# Heavy-chain variants of an antibody Fv against 5-hydroxyisourate hydrolase

Target, a bacterial 5-hydroxyisourate hydrolase: MSAITTHVLDTSRGRPAAGVAVLLETRIAGGGWRVVGRGTTDDDGRLRDLLPPDFALEEGSYRLTFDAASYFAAQGTKGFYPEVSVTFVVRDAGAHYHVPLLLSPYGYTTYRGS

Starting Fv: VH: QVQLQESGPGLVKPSETLSLTCTVSGFSVLFFLGHWVRQAPGKGLEWLGVIYSPDNAYYNTPFTSRLTISVDTSKNQFSLKLSSVTAADTAVYYCARSQKTPIDHWGQGTLVTVSS VL: EIVLTQSPDFQSVTPKEKVTITCRASQSVSNILHWYQQKPDQSPKLLIKHASTLESGIPSRFSGSGSGTDFTLTINSLEAEDAATYYCQQGYSPKTTFGQGTKLEIK

Predicted complex (target, then binder):
């Protein structure tokens, strides 16, 4: 639905990571970041409405930040990451960008999916 | 457990600035929006404003000249300052959170009395 | 400014009755309309989000319907604990607003 989406899988449990809070930012002139979206993963670990429906995606750098600490704390699990941040580039404003996170207490993987 | 707690003086003199802080736990203010809502005795809910990020807040129109809402991510807090108060500002003040638009968690509220 | 007008302002009700509360918006808010319950001396509690989605932990006797400008909160088979004030809230605008409230009392 939105131009930027994510999916969080808890690889330590082999299940979707539901209830992970996510922040999306875009880089602004001067090297700072501006918040453009927020969301929480659903029961399938997906977040499809991170940006407003009418959001005009622009070329530039974007950053997703995932609240890993709160997720693992809710399970009584200790983890290494207070949060996980992934910076990526939008070069085609008309494209869709799916950026999943495979998350475990002491490791993660991210990639551009489809 | 998600919790929000209001703190600040319960008594404020007319013409002074009402200042409240919301301290949260169980979530980070970075990932959620902070709201302030008040309720005068025996009256309904009045939304005051919301803070999206340190430089982005929206205020209810009657309050735009007197109200500032701010967030401090390092302390996991957001705050309200309402200047030039009168007896009409006597109310229970709630802090609350949303991520998009439904306000899903509320503080217990704190009564602020403006004594003339 | 988006004004939300609730009806009725007050209603005295009997347990086990079906109760209907309405909220009318001064302009379309799509489905971005939420309902809250506030019991005496308590904070508001979210009941229904996006017009019809029941919040987790809320009894199924509560339901919501509507879109655009006309919205309804329904309590099927009222219980004594449902005596409270109910508010609608629109989140369509960044400047959100609440309805004036509907107070339900038990006869």

The site centred on target strands carrying Ala21 to Leu23, Arg38 to Thr40, Thr65 and Phe66, with Asp49 and Asp67 in adjoining loops. All structures and binding outcomes here were predicted, and no binder was made or assayed. HC and LC denote the binder's heavy and light chains, numbered sequentially rather than by an antibody scheme.

The starting contacts came from the HC loops, with none from the LC. CDR-H1 lay against a largely nonpolar patch around target Ala21 and Leu23, CDR-H2 hydrogen-bonded to target Arg38, and CDR-H3 reached target Arg38 to Thr40 and Asp49. Each candidate was built from, and compared with, the best design so far, called the working design.

## CDR-H1 and CDR-H2 around target Arg38

Candidate 1, HC Leu33 to Met, was superior by the score and became the working design. Leucine had rested against target Arg38, whereas methionine only grazed it. An unbranched, flexible side chain may have fitted more easily there, but the contacts alone did not explain the gain.

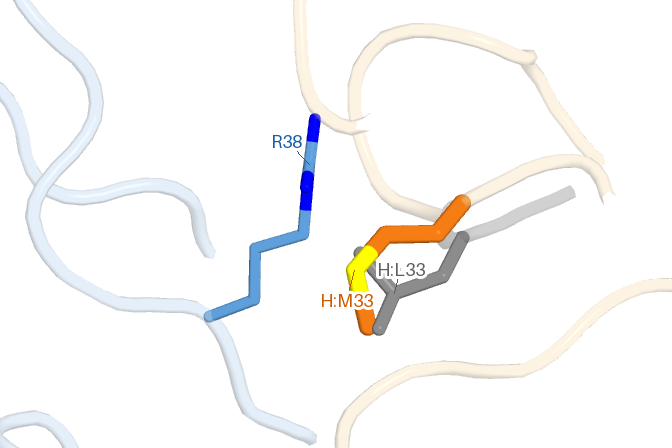
HC Leu33 to Met beside target Arg38, with the old side chain in gray, the new one in orange and the target residue in blue. Each close-up shows one of several predicted models, with close polar atoms joined by dashes; only those that persist from model to model count as bonds in the text.

Candidate 2 combined HC Phe27 to Asp, Phe32 to Ala and Tyr52 to Phe, and was far inferior by the score. HC Phe27 had brushed target Ser70, HC Phe32 had covered target Ala21, and HC Tyr52 had leaned on target Val35 while its backbone bonded to target Arg38. No reliable binding geometry was predicted afterward. Removing two rings from CDR-H1 may have unsettled the loop, though no mutation could be blamed individually.

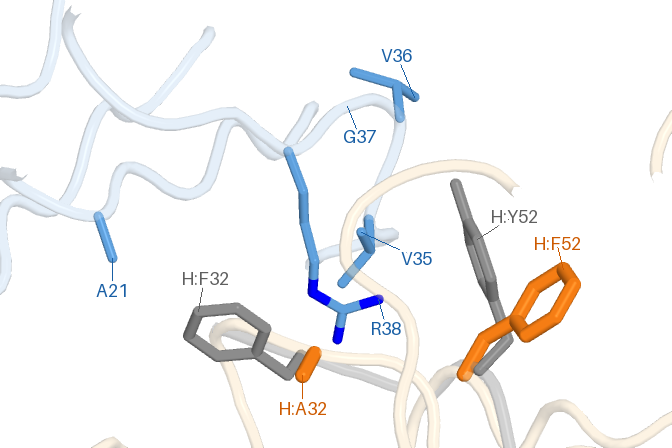
HC Tyr52 to Phe and Phe32 to Ala, overlaid on the earlier design's pose, with target Ala21 and Val35 to Arg38.

## The interface margin and CDR-H3

HC Asn56 to Val and Pro102 to Tyr made candidate 3 superior by the score, and both were carried forward. Neither position, in CDR-H2 and CDR-H3 respectively, held a lasting contact with the target before or after. The benefit may have come through loop shape, but the contacts offered no explanation.

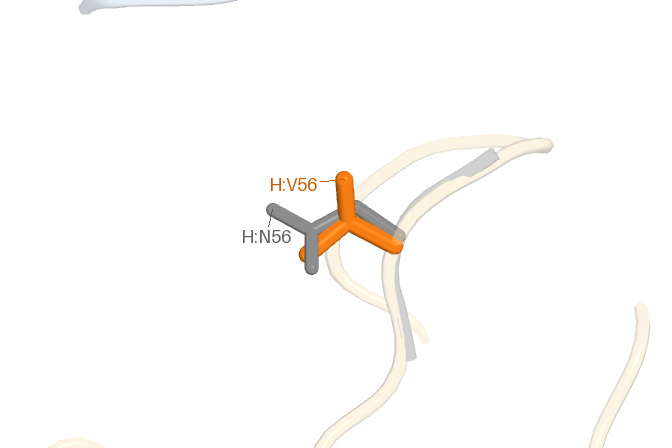
HC Asn56 to Val, with no target residue near enough to draw.

Candidate 4, HC Lys100 to Phe, was inferior by a wide margin. Lysine had hydrogen-bonded to the backbone of target Arg38 and Asp49 and formed a salt bridge with that aspartate. The variant could not be placed on the target with confidence. A phenyl ring has neither a charge nor a hydrogen-bond donor, so it probably could not serve this cluster of oxygen atoms.

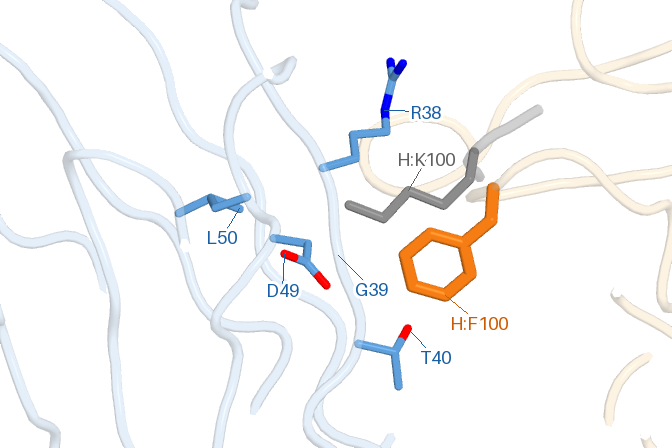
HC Lys100 to Phe among target Arg38, Gly39, Thr40, Asp49 and Leu50.

## The Ala21 patch and Asp49 loop of the target

Candidate 5 carried HC Phe31 to Trp, Phe32 to Tyr and Tyr52 to Lys, and scored as far inferior. HC Phe31 had nestled against target Ala21, Val22, Leu23, Thr65, Phe66 and Asp67, with HC Phe32 on target Ala21 and HC Tyr52 at target Val35 and Arg38. The new complex was too uncertain to assign contacts. Tryptophan may have been too bulky for the patch, although the other mutations could also have contributed.

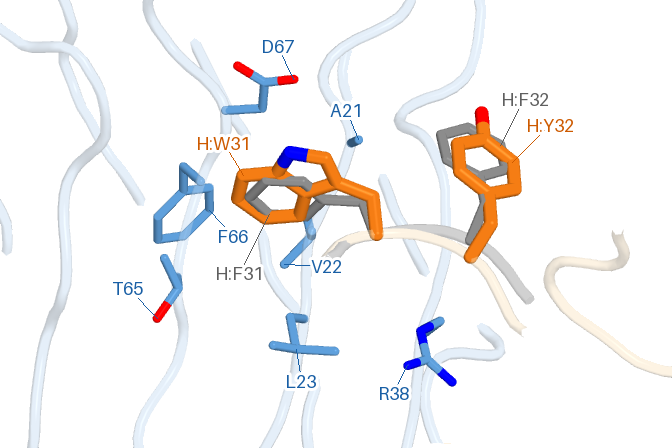
HC Phe31 to Trp and Phe32 to Tyr, with target Ala21 to Leu23, Arg38 and Thr65 to Asp67.

With HC Lys100 to Ala, candidate 6 was far inferior by the score. Alanine made no persistent contact, giving up the salt bridge to target Asp49 and the bonds to the target backbone. Since both a small and a large nonpolar residue fared badly here, the likely cause was loss of lysine's long reach and charged amine.

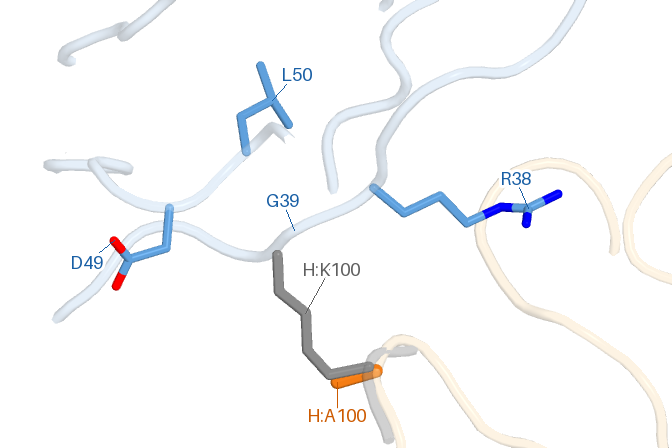
HC Lys100 to Ala near target Arg38, Gly39, Asp49 and Leu50.

Candidate 7 paired HC Ser28 to Gly with Phe31 to Ser and proved greatly inferior. The Fv was modelled in a different pose, where neither position kept hold of the target. HC Ser28 had only skimmed target Asp67, while HC Phe31 had covered the whole nonpolar patch. Trading that ring for a small polar group was the likelier cause, though the pair did not isolate it.

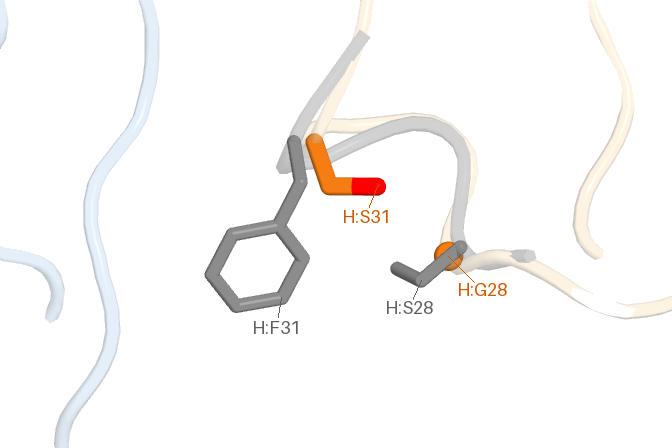
HC Phe31 to Ser and Ser28 to Gly, with the old binder overlaid on the new pose and no target residue near enough to draw.

HC Phe31 to Asn, Phe32 to Glu and Ser53 to Tyr left candidate 8 far inferior by the score. The phenylalanines had shared the patch around target Ala21, and HC Ser53 had sat against target Val35. No dependable pose emerged for the variant. Polar side chains are costly to bury against nonpolar ones, which plausibly accounted for part of the loss.

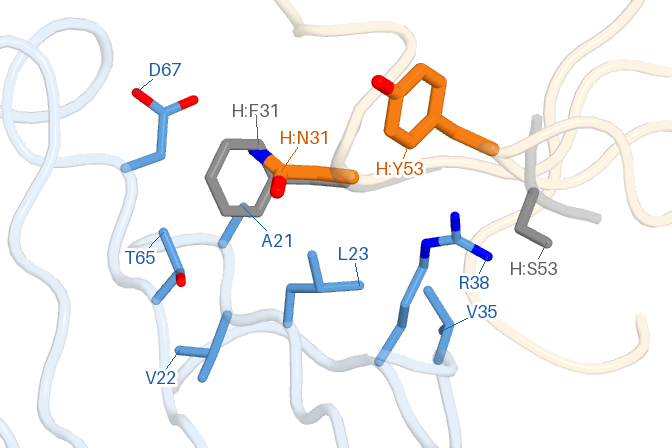
HC Phe31 to Asn and Ser53 to Tyr, overlaid on the earlier design's pose, with target Ala21 to Leu23, Val35, Arg38, Thr65 and Asp67.

## Target Val35, Leu23 and their surroundings

Candidate 9 took HC Ser53 to Tyr alone and was inferior by the score. Serine had touched target Val35, but tyrosine lay against target Leu23. The backbones of HC Leu30 and Tyr52 lost their hydrogen bonds to target Arg38, and HC Tyr52 shifted its packing from target Val35 to that arginine. The larger side chain seemed to have bought its contact by displacing its neighbours.

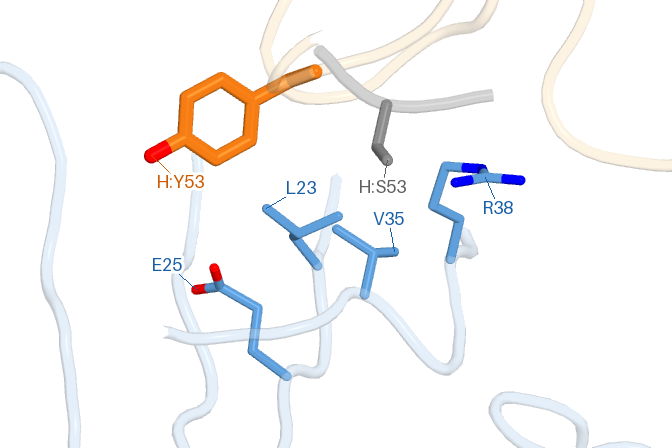
HC Ser53 to Tyr with target Leu23, Glu25, Val35 and Arg38.

Candidate 10 brought together HC Ser28 to Gly, Leu30 to Lys and Tyr52 to Glu. It was superior by the score and became the working design. The backbone of HC Gly28 hydrogen-bonded to target Asp67, which serine had merely brushed. HC Lys30 exchanged packing against target Leu23 for a salt bridge with target Glu83, and HC Glu52 gave up the contact with target Val35.

HC positions 30 and 52 kept their backbone bonds to target Arg38, and HC Phe31 regained one seen in the starting design. The added polar contacts may have outweighed the lost packing, but the credit belonged to the mutations as a group.

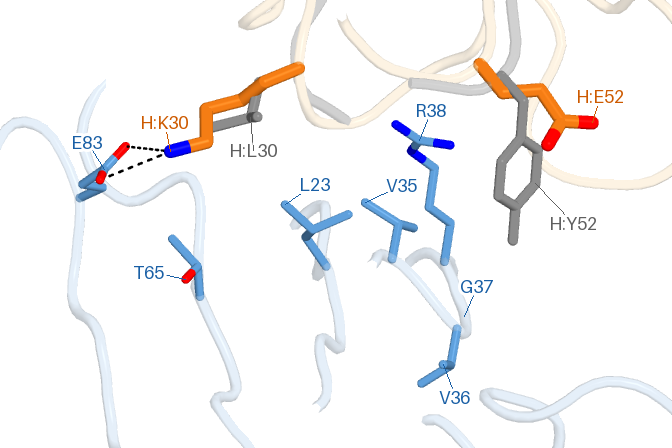
HC Leu30 to Lys and Tyr52 to Glu, with target Leu23, Val35 to Arg38, Thr65 and Glu83.

## The target strands beneath CDR-H1 and CDR-H3

Candidate 11, with HC Phe32 to Asp, Ser53 to Ile and Lys100 to Met, was far inferior. The original residues had respectively covered target Ala21, grazed target Val35 and bonded to target Arg38 and Asp49. The prediction gave no trustworthy placement for the variant. Methionine approaches lysine in length but lacks its amine, so the result fitted the earlier losses at HC position 100 without proving that cause.

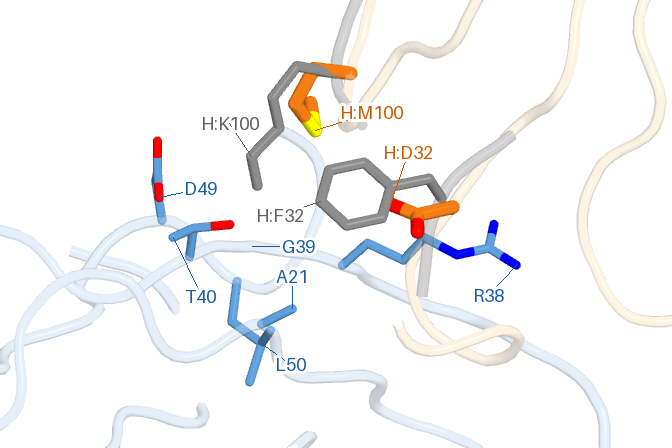
HC Lys100 to Met and Phe32 to Asp, overlaid on the earlier design's pose, with target Ala21, Arg38 to Thr40, Asp49 and Leu50.

In candidate 12, HC Phe31 to Tyr and Phe32 to Gln gave a far inferior score. HC Tyr31 kept the ring's packing partners and hydrogen-bonded to target Glu83, but lost the backbone bond to target Arg38. HC Gln32 only skimmed that arginine, leaving target Ala21 to be met by HC Phe27. HC Gln99 also lost its packing against target Arg38 and its bond to the backbone of target Thr40. The disturbance apparently spread into CDR-H3.

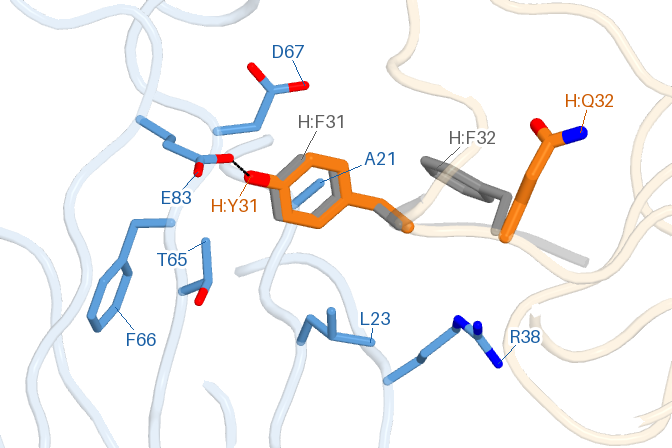
HC Phe31 to Tyr and Phe32 to Gln, with target Ala21, Leu23, Arg38, Thr65 to Asp67 and Glu83.

Candidate 13 joined HC Phe31 to Lys with Met33 to Tyr and was inferior by a large margin. HC Phe31 had filled the nonpolar patch and bonded through its backbone to target Arg38, which HC Met33 lightly touched. The variant's position on the target remained unresolved. A charge on that patch was probably unfavorable, and extra bulk at HC position 33 may have added to the cost.

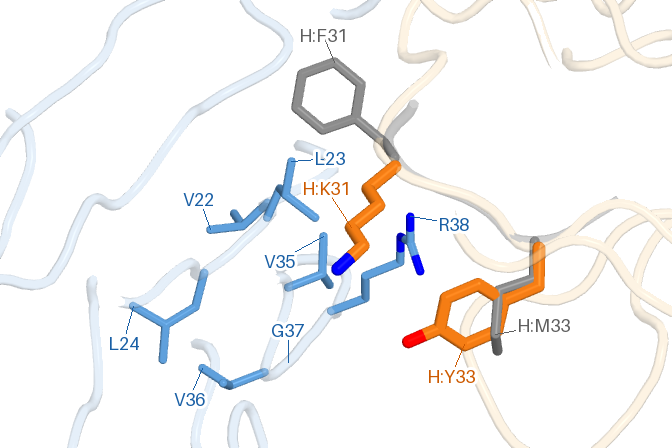
HC Phe31 to Lys and Met33 to Tyr, overlaid on the earlier design's pose, with target Val22 to Leu24 and Val35 to Arg38.

HC Gln99 to His, candidate 14, was inferior by the score. Glutamine had lain along target Arg38 and Gly39, hydrogen-bonding to the backbone of target Gly39 and Thr40 and to the threonine side chain. Histidine retained only the packing against target Gly39. Although polar, its rigid ring presumably could not place a donor and an acceptor where the flexible glutamine had.

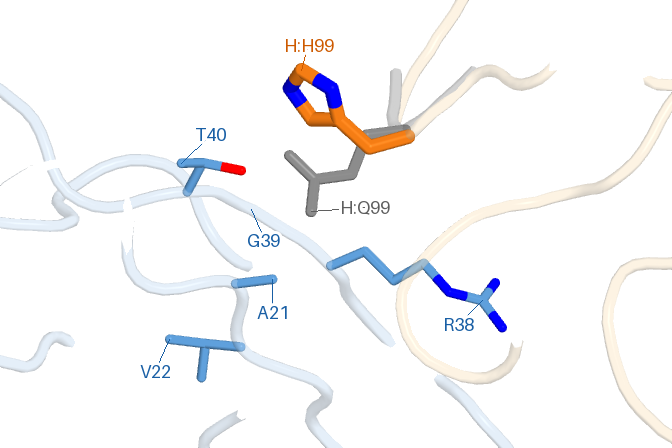
HC Gln99 to His with target Ala21, Val22 and Arg38 to Thr40.

## CDR-H1 from target Ala21 to Asp67

Candidate 15, HC Phe27 to Thr, scored about level with the working design and was not kept. Glancing contacts with target Asp67 and Ser70 gave way to a hydrogen bond with that aspartate. Meanwhile HC Phe31 lost its backbone bond to target Arg38, HC Phe32 left target Ala21, and HC Gln99 lost its bond to the backbone of target Thr40. The gain and losses may have cancelled.

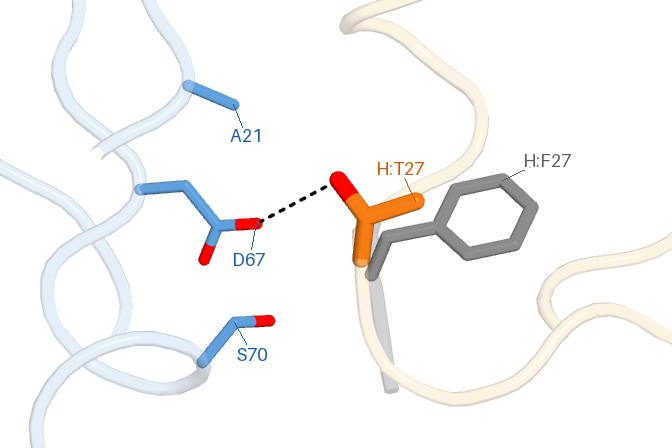
HC Phe27 to Thr with target Ala21, Asp67 and Ser70.

HC Phe32 to Trp left the score essentially unchanged in candidate 16, so phenylalanine stayed. Packing against target Ala21 became light contact with target Ala21, Arg38 and Thr40. The position appeared to have room for a larger aromatic ring without rewarding it.

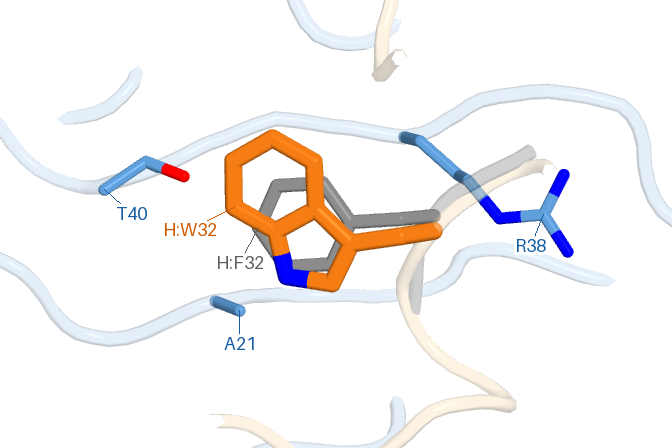
HC Phe32 to Trp with target Ala21, Arg38 and Thr40.

Candidate 17 combined HC Phe31 to Tyr with Met33 to Trp and was far inferior by the score. Tyrosine again preserved the ring's packing and bonded to target Glu83 while losing the backbone bond to target Arg38. Tryptophan pressed against that arginine, which methionine had only grazed. Both HC Tyr31 candidates fared badly, suggesting that the hydroxyl was poorly accommodated, but each carried a second mutation.

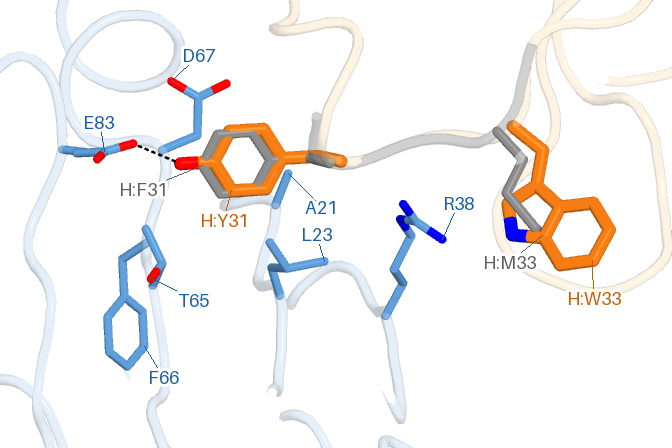
HC Phe31 to Tyr and Met33 to Trp, with target Ala21, Leu23, Arg38, Thr65 to Asp67 and Glu83.

Candidate 18, HC Gly28 to Arg, was on a par with the working design and was not adopted. In place of glycine's backbone bond, arginine lay against target Asp67, formed salt bridges with target Asp67 and Glu83, and bonded to the backbone of target Pro82. HC Lys30 also gained packing against target Leu23. The cost of desolvating and ordering a long charged side chain may have offset these additions.

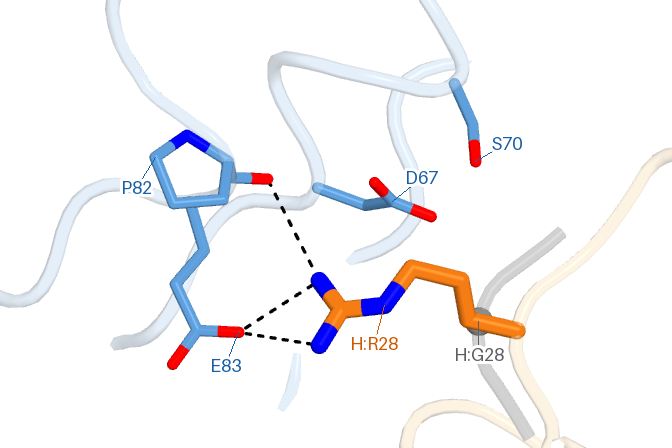
HC Gly28 to Arg with target Asp67, Ser70, Pro82 and Glu83.

## The whole interface

Candidate 10 was the best design overall, far superior to the start by the score and with a confidently predicted interface. It carried HC Ser28 to Gly, Leu30 to Lys, Leu33 to Met, Tyr52 to Glu, Asn56 to Val and Pro102 to Tyr, with the LC unchanged.

Final Fv: VH: QVQLQESGPGLVKPSETLSLTCTVSGFGVKFFMGHWVRQAPGKGLEWLGVIESPDVAYYNTPFTSRLTISVDTSKNQFSLKLSSVTAADTAVYYCARSQKTYIDHWGQGTLVTVSS VL: EIVLTQSPDFQSVTPKEKVTITCRASQSVSNILHWYQQKPDQSPKLLIKHASTLESGIPSRFSGSGSGTDFTLTINSLEAEDAATYYCQQGYSPKTTFGQGTKLEIK

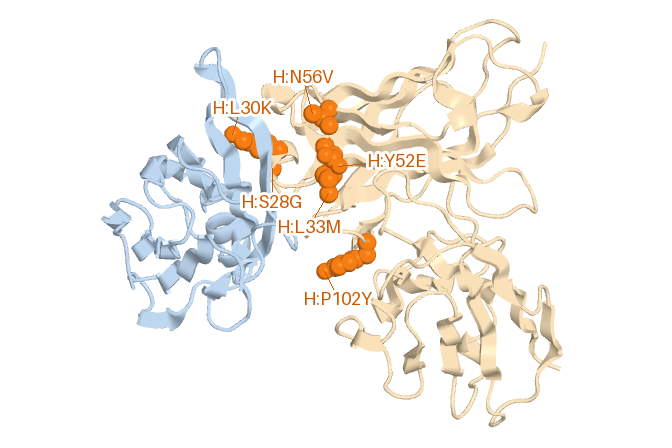
The whole final complex, with the target in pale blue, the binder in pale orange and side chains that differ from the start as orange spheres.

The predictions favored a nonpolar ring on the target's strands, supported by well-placed polar contacts. The clearest evidence, from single mutations, was for a long, positively charged lysine at HC position 100 facing target Asp49, and a glutamine amide at HC position 99 along target Gly39 and Thr40. Phenylalanine was favored at HC position 31: every candidate replacing it was far inferior, although none changed it alone.

Around that core, the predictions accepted phenylalanine or tryptophan at HC position 32 and preferred methionine to leucine at HC position 33. They favored HC Gly28, Lys30 and Glu52 as a set, with backbone bonds to target Asp67 and Arg38 and a salt bridge to target Glu83. HC positions 27 and 28 tolerated new polar side-chain contacts without gaining predicted affinity. The changes to avoid, by these predictions, were nonpolar residues at HC position 100, histidine at 99, polar or larger replacements at 31, and a bulky ring at 53 that disturbed the bonds to target Arg38.